The target is a four helix bundle protein from Chitinophagaceae.

Target sequence: MFLKLNHQKLDVYDASQRLVFECYKLCKSLPPEERFGMISQVRRAALSIHLNISEGASRKSQTERKRYYEIARGSIVELDASLDVANSLNYIRKEDISDLGKAIIRCFQILSGLMR

Starting antibody Fv, numbered sequentially along each chain: VH: EVQLQESGPSLVKPSQTLSLTCSVTGDSITSGFWSWIRKFPGNKLEYMGYISFSGKTLYHPSLKSRISITRDTSKNQHYLQLSSVTTEDTATYYCANREDFYWGEGTLVTVSA VL: DIVLTQSPATLSVTPGDSVSLSCRASQSVEGMLHWYQQKSHESPRLLIKYASDLESGIPSRFSGSGSGTDFTLSINSVETEDFGMYFCQQSYDRLSTFGGGTKLEIK

Here is the predicted structure of the unmutated complex.
């Protein structure tokens, strides 16, 4: 926001911001009893993705950048698994979260490309 | 299947504003990043800018004083305006989805007196 | 801006030949490099994304390699439908740039 660093110029920064946006939008569809359960976990995973991408992009070493990108990609897998549980509990339908699904796939592909 | 279609005038006079519409079907423009790209005579491509899922824009610095990208989410359309055009703005203009790599068919705009 | 330099500018071949097209970036784009084909009066068609990932529906004779600054698009046994323009695009920056293109034409 206030720092003008290189990571803010990256496509992956935009992609992960979109992913966070879609996750917070999803959380509005989850039942209120999940506020400190699944809602908290989804929000934490989403922010972890964006924050690890931002930290990785600020590192000078390629090895260090890849380490943070791996953590972010792992948090995407965690997020995707949480959505499977939400679907199994009938909180969501897969067809109603297609935008979030696209954002997940996009971020996973970008991170995999950055780590090549 | 996502489809993008450009529309607008094919001829614009110098000093006027070039205005184009991108109509999107098969996806919502509130999902992802929606770009304008132009191809000059001689096959040079220039990324002009985008409008994001939240309505925020980013413009190429060389165009920043002349370019505006806007949207109408109820029509699922986004728009390019380029002011103060010269003959050097003659190009084929494409709209595109950045994440899924979909391109419109393109529309040739000629700037001529 | 990240400059992408494609070479050669023109490549004349006979169907059945195998070819390689080069794209060089002025700075590292890691694996964020994509390849397109564009035929006359058509929109660009994505072939390869993220340096080496073949797009669905693209023939397996197309392949991509490279990372960082040096990238290659390979076509094994060129077919008559493959003639046209080829562009690389980097998406490392939020403001993408494109190479100048390589024209693949019949000899």
């Amino acid at each position: 926001m206030f720092l003008k660093l290189n990571h803010q110029k990256l496509d992956v920064y935009d992609a992960s911001q979109r992913l966070v946006f879609e996750c917070y939008k999803l959380c509005k569809s989850l039942p209120p009893e999940e506020r400190f359960g699944m809602i908290s976990q989804v929000r934490r995973a989403a922010l972890s993705i964006h924050l690890n991408i931002s930290e990785g992009a600020s590192r000078k070493s390629q090895t260090e950048r890849k380490r943070y990108y791996e953590i972010a990609r792992g948090s995407i897998v965690e997020l995707d698994a949480s959505l499977d549980v939400a679907n199994s509990l009938n909180y969501i339908r897969k067809e109603d979260i297609s935008d979030l699904g696209k954002a997940i796939i996009r971020c996973f592909q970008i991170l995999s490309g950055l780590m090549r | 299947e996502v489809q993008l279609q450009e529309s607008g005038p094919s001829l614009v006079k110098p000093s006027q504003t070039l205005s184009l519409t991108c109509s999107v079907t098969g996806d919502s423009i509130t999902s992802g990043f929606w770009s304008w790209i132009r191809k000059f005579p001689g096959n040079k491509l220039e990324y002009m800018g985008y409008i994001s899922f939240s309505g925020k824009t980013l413009y190429h610095p060389s165009l920043k004083s002349r370019i505006s990208i806007t949207r109408d989410t109820s029509k699922n359309q986004h728009y390019l305006q380029l002011s103060s055009v010269t003959t050097e703005d003659t190009a084929t203009y494409y709209c595109a989805n950045r994440e899924d790599f979909y391109w419109g068919e393109g529309t040739l705009v000629t700037v001529s007196a | 801006d990240i400059v992408l330099t494609q070479s050669p500018a023109t490549l004349s071949v006979t169907p059945g030949d195998s070819v390689s097209l080069s794209c060089r970036a002025s700075q590292s784009v890691e694996g964020m490099l994509h390849w397109y084909q564009q035929k006359s009066h058509e929109s660009p068609r994505l072939l390869i994304k993220y340096a080496s990932d073949l797009e669905s529906g693209i023939p397996s004779r197309f392949s991509g390699s490279g990372s960082g600054t040096d990238f290659t698009l390979s076509i094994n046994s060129v077919e008559t439908e493959d003639f046209g323009m080829y562009f690389c695009q980097q998406s490392y920056d939020r403001l993408s740039t494109f190479g100048g293109g390589t024209k693949l034409e019949i000899k």

All structures and effects described here are computed predictions, and none has been confirmed by experiment.

The first design carries heavy Thr30Phe, Phe53Leu and Phe101Ser with light Met32Phe, and its predicted affinity is sharply down. In the starting complex, heavy Phe53 rests against target Arg18 and Phe21, and light Met32 covers target Ile110 and Leu114. Heavy Thr30 and Phe101 only graze the surface. Both packing sites are thus reshaped at once, but the variant cannot be placed reliably on the target, so the cause is unresolved. The starting design remains the running best.

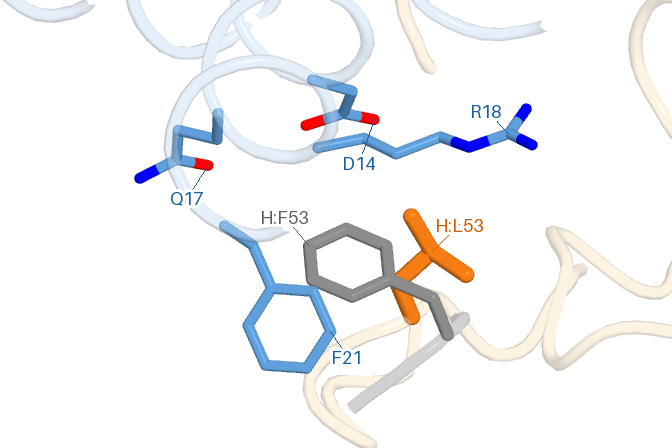
Heavy Phe53Leu is overlaid on the earlier pose near target Asp14, Gln17, Arg18 and Phe21, with the old side chain gray, the new one orange and target residues blue. Dashes in these pictures mark polar contacts in a single prediction; the text counts only contacts that most of the models share.

What light Tyr50Glu and Ser91Gly do to predicted binding is strengthen it. In CDR-L2, light Tyr50 hydrogen-bonds to target Arg106 and lies against target Gln109, Ile110 and Gly113. Glutamate gives up the isoleucine contact but forms a salt bridge with the arginine. Light residue 91 only brushes target Asp11 before and after, which makes the new charge pair the likelier explanation, although the replacements are not tested separately. Both are carried forward in the new running best.

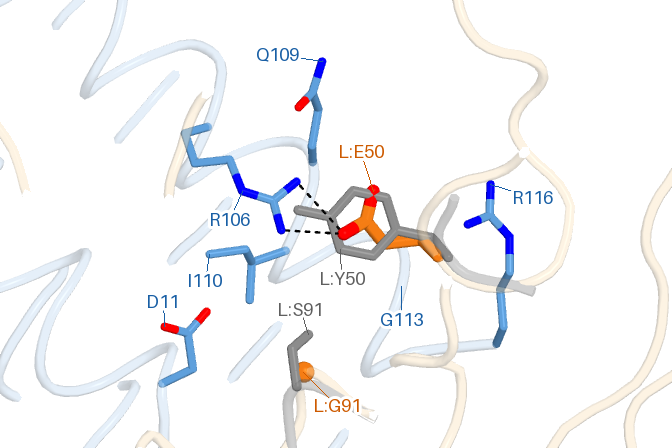
Light Tyr50Glu and Ser91Gly are shown with target Asp11, Arg106, Gln109, Ile110 and Gly113.

Consider next heavy Glu99Gln with light Glu30Asp, Tyr92Asp and Arg94Thr. Together they severely hurt predicted binding. In the running best, heavy Glu99 pairs with target Arg18, light Glu30 pairs with target Arg65, and light Tyr92 covers target Leu10 and Leu114. Light Arg94 hydrogen-bonds to the target backbone at Gln8 and Lys9 and forms a salt bridge with target Asp14. No dependable pose emerges, but removing two charges and setting a carboxylate beside leucines could each be costly.

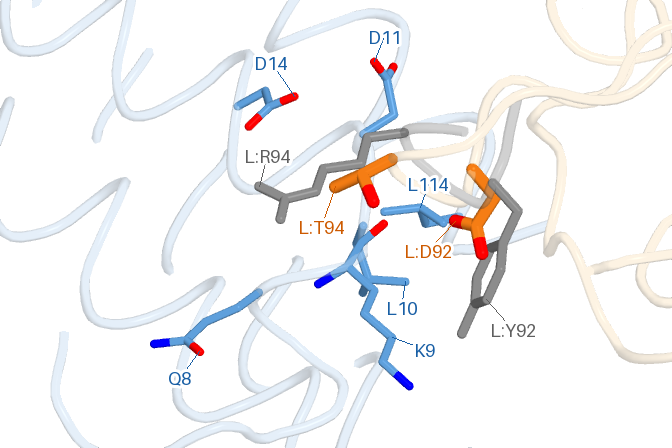
Light Arg94Thr and Tyr92Asp are overlaid on the earlier pose near target Gln8, Lys9, Leu10, Asp14 and Leu114.

For heavy Arg98His, Asp100Gln and Phe101Glu with light Asp93Asn, computed affinity is far down. Heavy Arg98 in CDR-H3 bridges target Asp11 and Asp14, whereas the shorter, mostly neutral histidine offers only a hydrogen bond to the former. The salt bridge from heavy Asp100 to target Lys102 disappears, as does the packing of heavy Phe101 against target Arg106. A new pairing of heavy Glu99 with that arginine apparently does not compensate.

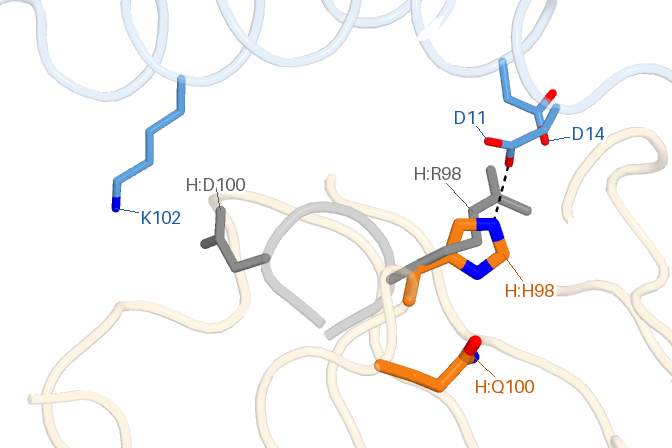
Heavy Arg98His and Asp100Gln are shown with target Asp11, Asp14 and Lys102.

The effect of heavy Asp27Asn and Tyr50Ser with light Glu50Arg and Tyr92Phe is to weaken predicted binding. Heavy Asn27 loses the salt bridge to target Lys102, and heavy Ser50 loses the hydrogen bond to target Asp14. Light Arg50 hydrogen-bonds to target Gln109 but has the opposite charge to the glutamate that paired with target Arg106. Light Phe92 preserves the contacts of the tyrosine, so the lost polar interactions are the more plausible cause.

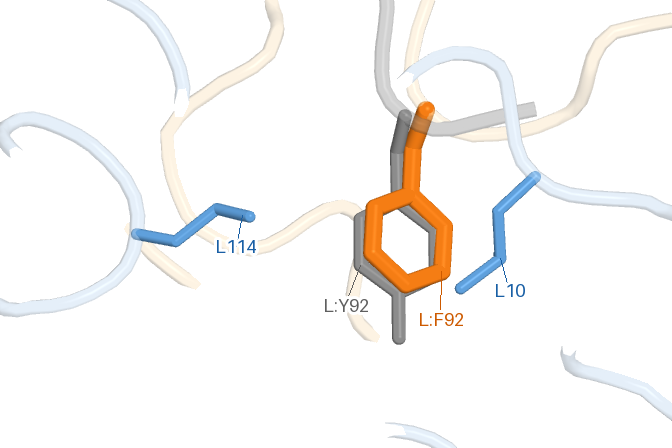
Light Tyr92Phe is shown with target Leu10 and Leu114.

Take now heavy Phe33Tyr with light Arg94Gly. The pair greatly impairs modelled binding. Heavy Tyr33 stays against target Asp14 and adds a hydrogen bond to its backbone. Light Gly94 keeps the main-chain bond to target Lys9 but loses the packing, the bond to target Gln8 and the salt bridge to target Asp14. Light Gly31 and Ser67 also lose their bonds to the target backbone, suggesting a wider loosening of the light chain.

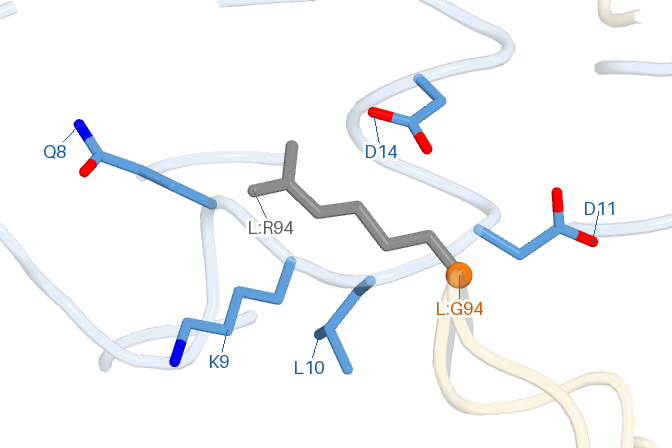
Light Arg94Gly is shown with target Gln8, Lys9, Leu10, Asp11 and Asp14.

With heavy Gly32Trp and light Arg94Trp, expected affinity drops steeply. Heavy Gly32 lies just within reach of target Arg18, where there may be little room for an indole ring. At light position 94, tryptophan cannot supply the positive charge that complements target Asp14. Both explanations are tentative because the modelled complex is too uncertain to show new contacts.

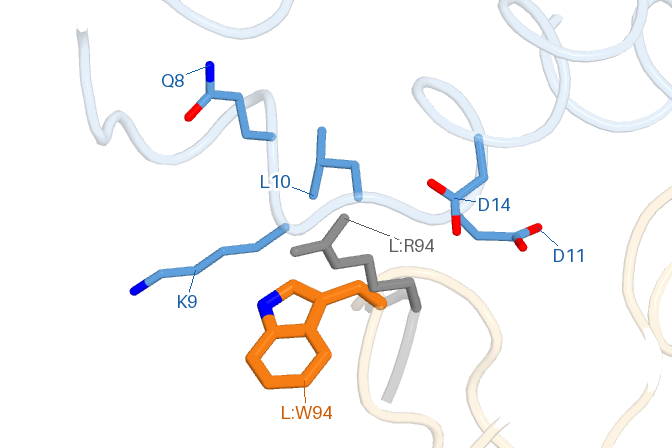
Light Arg94Trp is overlaid on the earlier pose near target Gln8, Lys9 and Asp14.

What heavy Asp27Glu and light Gly31Asp do to predicted binding is weaken it greatly. Heavy Glu27 retains the salt bridge to target Lys102. Light Asp31 gains one to target Arg116, but the main-chain hydrogen bond between light Gly31 and target Gly113 is lost, along with some packing by light Met32 and heavy Arg98 and Phe101. Glycine may permit a close approach to this helix that is worth more than an added charge pair.

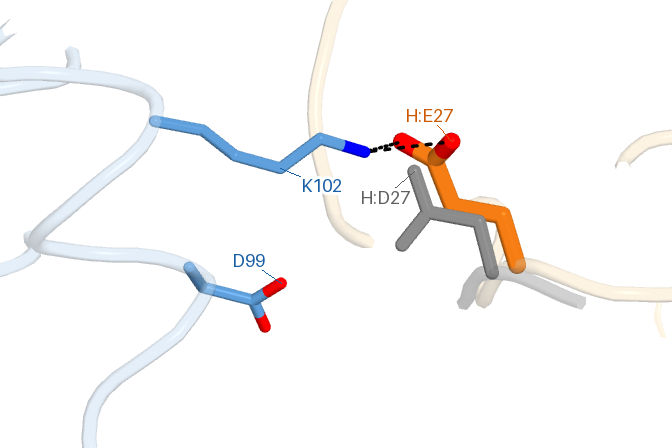
Heavy Asp27Glu is shown with target Asp99 and Lys102.

The next design combines heavy Gly32Glu and light Arg94Pro. It badly hurts predicted binding. A glutamate near target Arg18 might seem complementary, but there is no trustworthy pose in which to look for that pairing. Proline lacks both the charge of light Arg94 and a backbone NH, so it could disturb the salt bridge to target Asp14 and the main-chain bond to target Lys9 together.

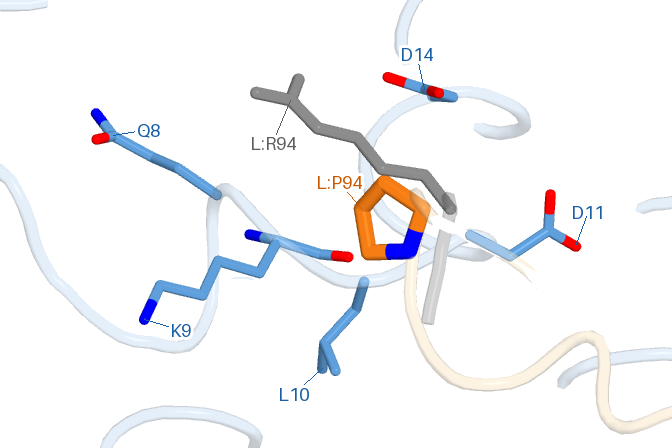
Light Arg94Pro is overlaid on the earlier pose near target Gln8, Lys9 and Asp14.

For heavy Arg98Glu and Asp100Gln with light Tyr92Leu and Arg94Lys, predicted affinity is down. Heavy Glu98 puts a negative charge beside target Asp11, where arginine was complementary, and heavy Gln100 releases target Lys102. Light Leu92 reaches target Leu10 but no longer Leu114. Light Lys94, however, keeps the backbone bonds and the salt bridge to target Asp14, suggesting that another long cation can reproduce the contacts of arginine.

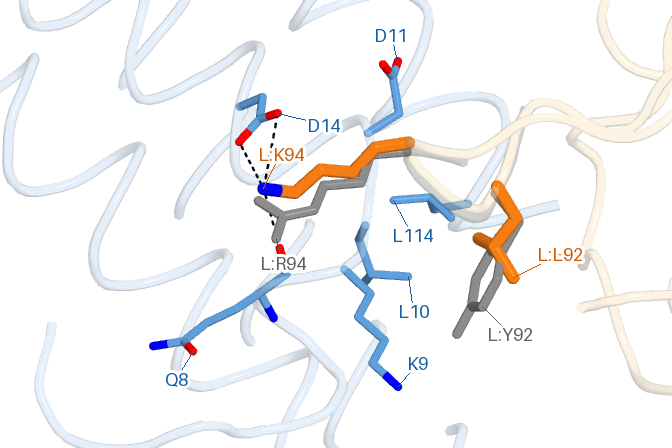
Light Arg94Lys and Tyr92Leu are shown with target Gln8, Lys9, Leu10, Asp14 and Leu114.

The effect of heavy Ser31Gly, Gly32Ser and Phe33Tyr with light Tyr92Val is to weaken computed binding substantially. Heavy Ser31 hydrogen-bonds to target Arg18 and Asp99, whereas glycine offers only a backbone bond to the arginine. Heavy Ser32 remains marginal, and heavy Tyr33 again bonds to the backbone of target Asp14. Light Val92 keeps its main-chain bond to target Asp11 but appears too short to cover target Leu10 and Leu114. Losses on both chains probably contribute.

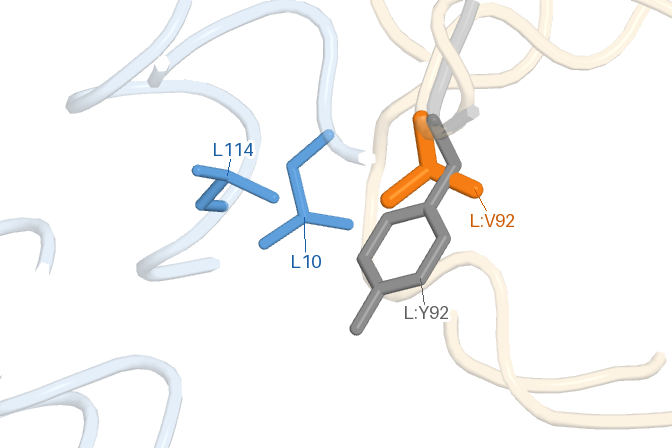
Light Tyr92Val is shown with target Leu10 and Leu114.

Consider light Met32Ile and Asp93Glu. They help predicted binding to the target. Light Ile32 lies against target Ile110, Gly113 and Leu114, just as methionine does, and light residue 93 still only skims target Lys9, Leu10 and Asp11. The contacts do not explain the gain, although a less flexible, branched side chain might suit the nonpolar patch. Both replacements join the running best.

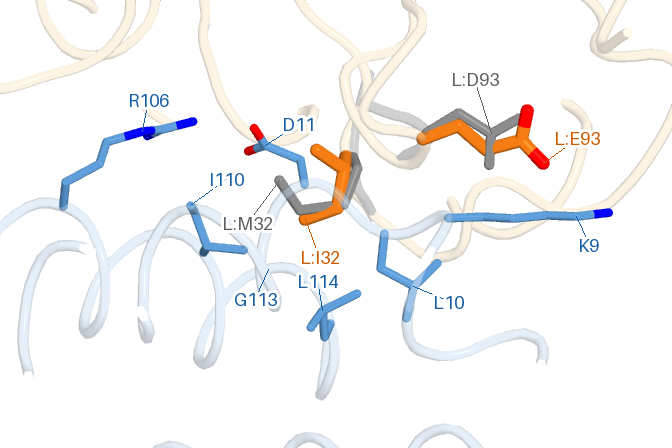
Light Met32Ile and Asp93Glu are shown with target Lys9, Leu10, Asp11, Ile110, Gly113 and Leu114.

With heavy Thr30Ala, Glu99Asp and Phe101Leu plus light Arg94Leu, modelled affinity is sharply down. Heavy Thr30 is peripheral, while heavy Glu99 and Phe101 both lean on target Arg106. Smaller side chains may give that arginine less support, and light Leu94 has no charge to offer target Asp14. The variant has no reliable placement, so these losses are inferred.

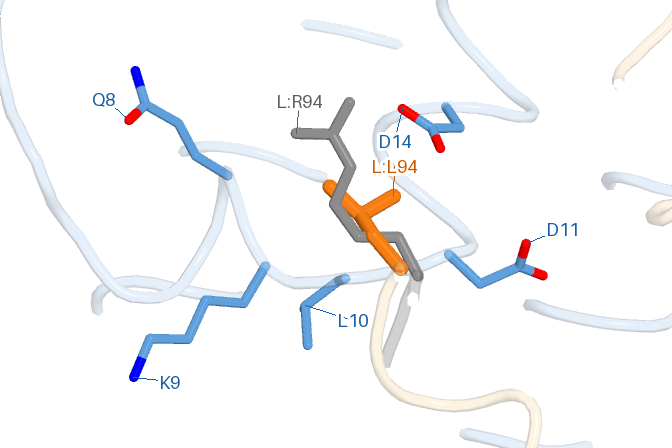
Light Arg94Leu is overlaid on the earlier pose near target Gln8, Lys9 and Asp14.

What heavy Tyr50Arg and light Tyr92Pro do to expected binding is weaken it severely. Heavy Arg50 forms a salt bridge with target Asp14 in place of a hydrogen bond, but heavy Arg98 loses its own bridge to that residue, so the net gain may be small. Light Pro92 retains the main-chain bond to target Asp11 while leaving target Leu10 and Leu114, which again points to the value of the aromatic ring.

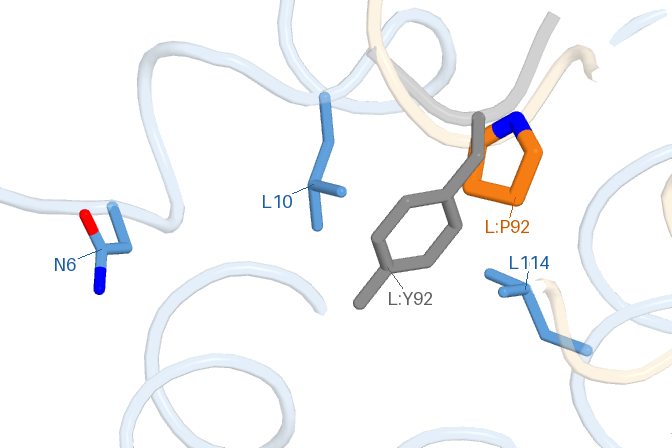
Light Tyr92Pro is shown with target Asn6, Leu10 and Leu114.

Take next heavy Ser31Thr, Phe33Thr and Tyr50Arg with light Glu50Phe. They leave predicted binding about the same. Heavy Arg50 pairs with target Asp11 and Asp14, while heavy Thr33 loses contact with the latter and heavy Thr31 holds only a backbone bond to target Arg18. Light Phe50 gives up the salt bridge to target Arg106 and rests against target Gln109 and Ile110. Gains and losses seem to cancel, and the running best is unchanged.

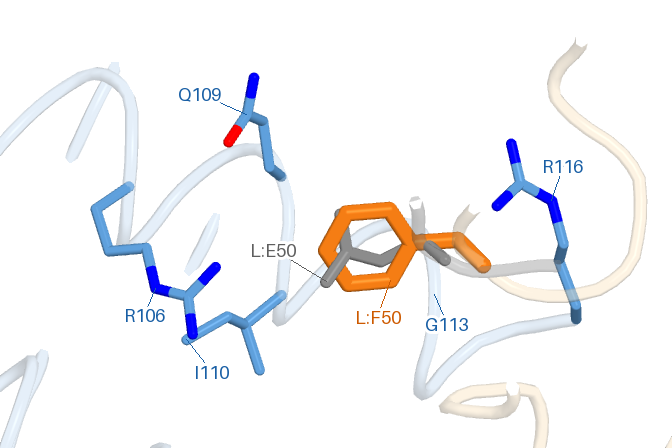
Light Glu50Phe is shown with target Arg106, Gln109, Ile110, Gly113 and Arg116.

For heavy Gly32Ser and Phe101Leu, predicted affinity is far down. Heavy Ser32 makes no more than the glancing contact of glycine with target Arg18, but the neighboring heavy Ser31 loses its hydrogen bond to that arginine and its packing against target Asp99. Heavy Leu101 fails to keep the contact of phenylalanine with target Arg106. Either a shift in CDR-H1 or the missing ring could be responsible.

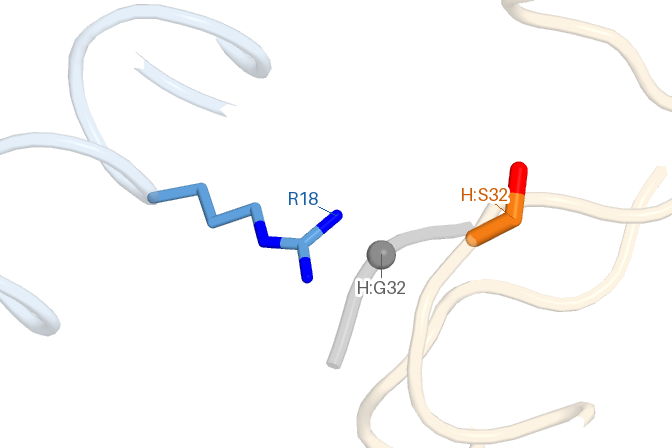
Heavy Gly32Ser is shown with target Arg18.

The effect of heavy Ser31Asp with light Tyr92Val is to weaken modelled binding. In the running best, heavy Ser31 hydrogen-bonds to target Arg18 and Glu22. Aspartate makes a salt bridge with the arginine but sits close to target Glu22 and Asp99, whose negative charges probably offset the benefit. Light Val92 once more loses the packing against target Leu10 and Leu114.

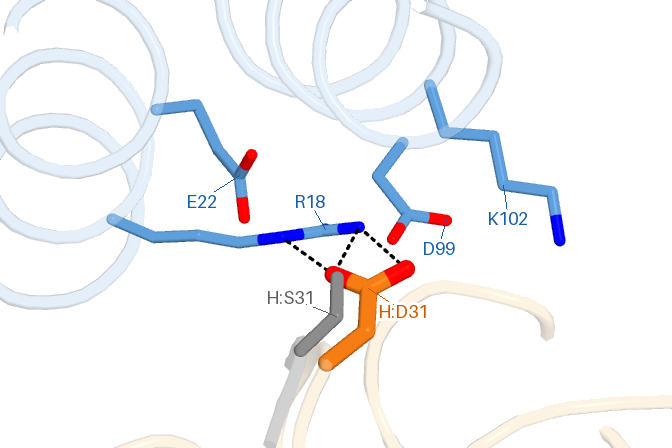
Heavy Ser31Asp is shown with target Arg18, Glu22, Asp99 and Lys102.

Consider heavy Gly32Ser, Tyr50His and Glu99Tyr with light Ser52Asp. They improve predicted binding. Heavy Glu99 only leans on target Arg106, whereas tyrosine also lies against target Asp11, Ala15 and Arg18. It hydrogen-bonds to the side chain of target Asp11 and to the target backbone at Asp11 and Ala15. Light Asp52 turns a faint contact with target Arg116 into a salt bridge, taking over from light Asp53. Heavy His50 and Arg98 lose their polar links to target Asp14, and heavy Ser32 stays marginal. The fit of the new tyrosine is the most plausible source of the gain, though no design isolates it. All four replacements are retained.

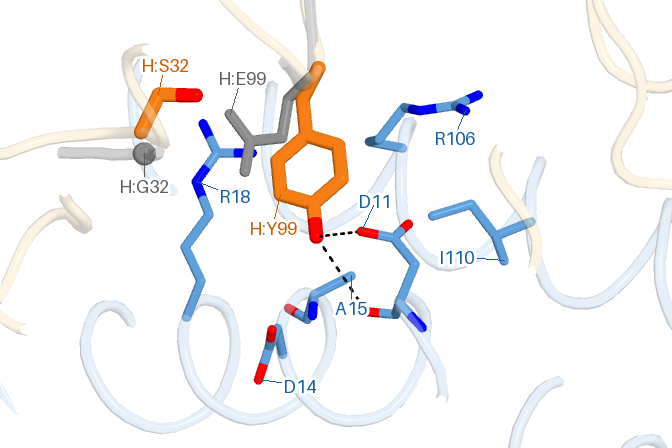
Heavy Glu99Tyr and Gly32Ser are shown with target Asp11, Asp14, Ala15, Arg18 and Arg106.

This design is the best overall and is predicted to bind far better than the start. It carries heavy Gly32Ser, Tyr50His and Glu99Tyr, together with light Met32Ile, Tyr50Glu, Ser52Asp, Ser91Gly and Asp93Glu.

Final sequence: VH: EVQLQESGPSLVKPSQTLSLTCSVTGDSITSSFWSWIRKFPGNKLEYMGHISFSGKTLYHPSLKSRISITRDTSKNQHYLQLSSVTTEDTATYYCANRYDFYWGEGTLVTVSA VL: DIVLTQSPATLSVTPGDSVSLSCRASQSVEGILHWYQQKSHESPRLLIKEADDLESGIPSRFSGSGSGTDFTLSINSVETEDFGMYFCQQGYERLSTFGGGTKLEIK

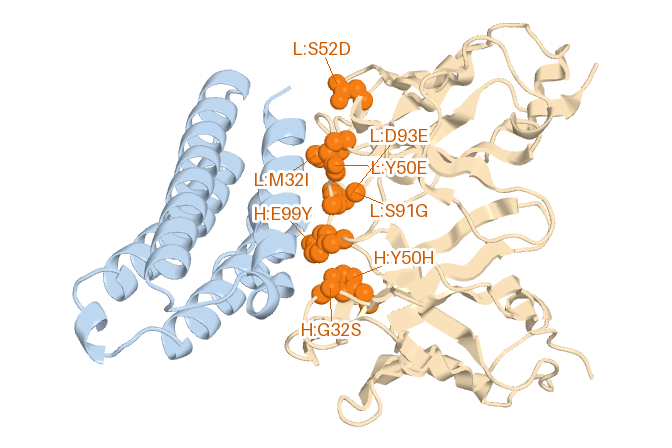
The whole final complex is shown with the target pale blue, the binder pale orange and the side chains that differ from the start as orange spheres.

The predictions favor a binder that matches the acidic and basic regions of this target, with the caveat that every replacement is assessed alongside others. Target Asp11 and Asp14 are best met by long cations at heavy 98 and light 94, and every design with an uncharged residue at light 94 is predicted to bind far more weakly. The basic residues suit carboxylates: heavy Asp27 and Asp100 for target Lys102, light Glu30 for target Arg65, light Glu50 for target Arg106, and light Asp52 for target Arg116. Position 50 on either chain allows some latitude when other replacements accompany it.

Among these charges, the predictions favor aromatic and nonpolar packing. Heavy Tyr99 combines a ring with a hydroxyl among target Asp11, Ala15, Arg18 and Arg106, while heavy Phe53 covers target Arg18 and Phe21 and heavy Phe101 supports target Arg106. Light Tyr92 spans target Leu10 and Leu114, and light Ile32 fits the patch around target Ile110. Small residues appear preferable at light 31, where glycine bonds to the target backbone, and at heavy 31, where neutral serine sits among mixed charges. The changes to avoid, on this computed evidence, are removing the positive charge at heavy 98 or light 94, removing the ring at light 92 or heavy 101, placing a bulky or charged residue at heavy 32, and adding a salt bridge at the cost of a backbone bond or nearby repulsion.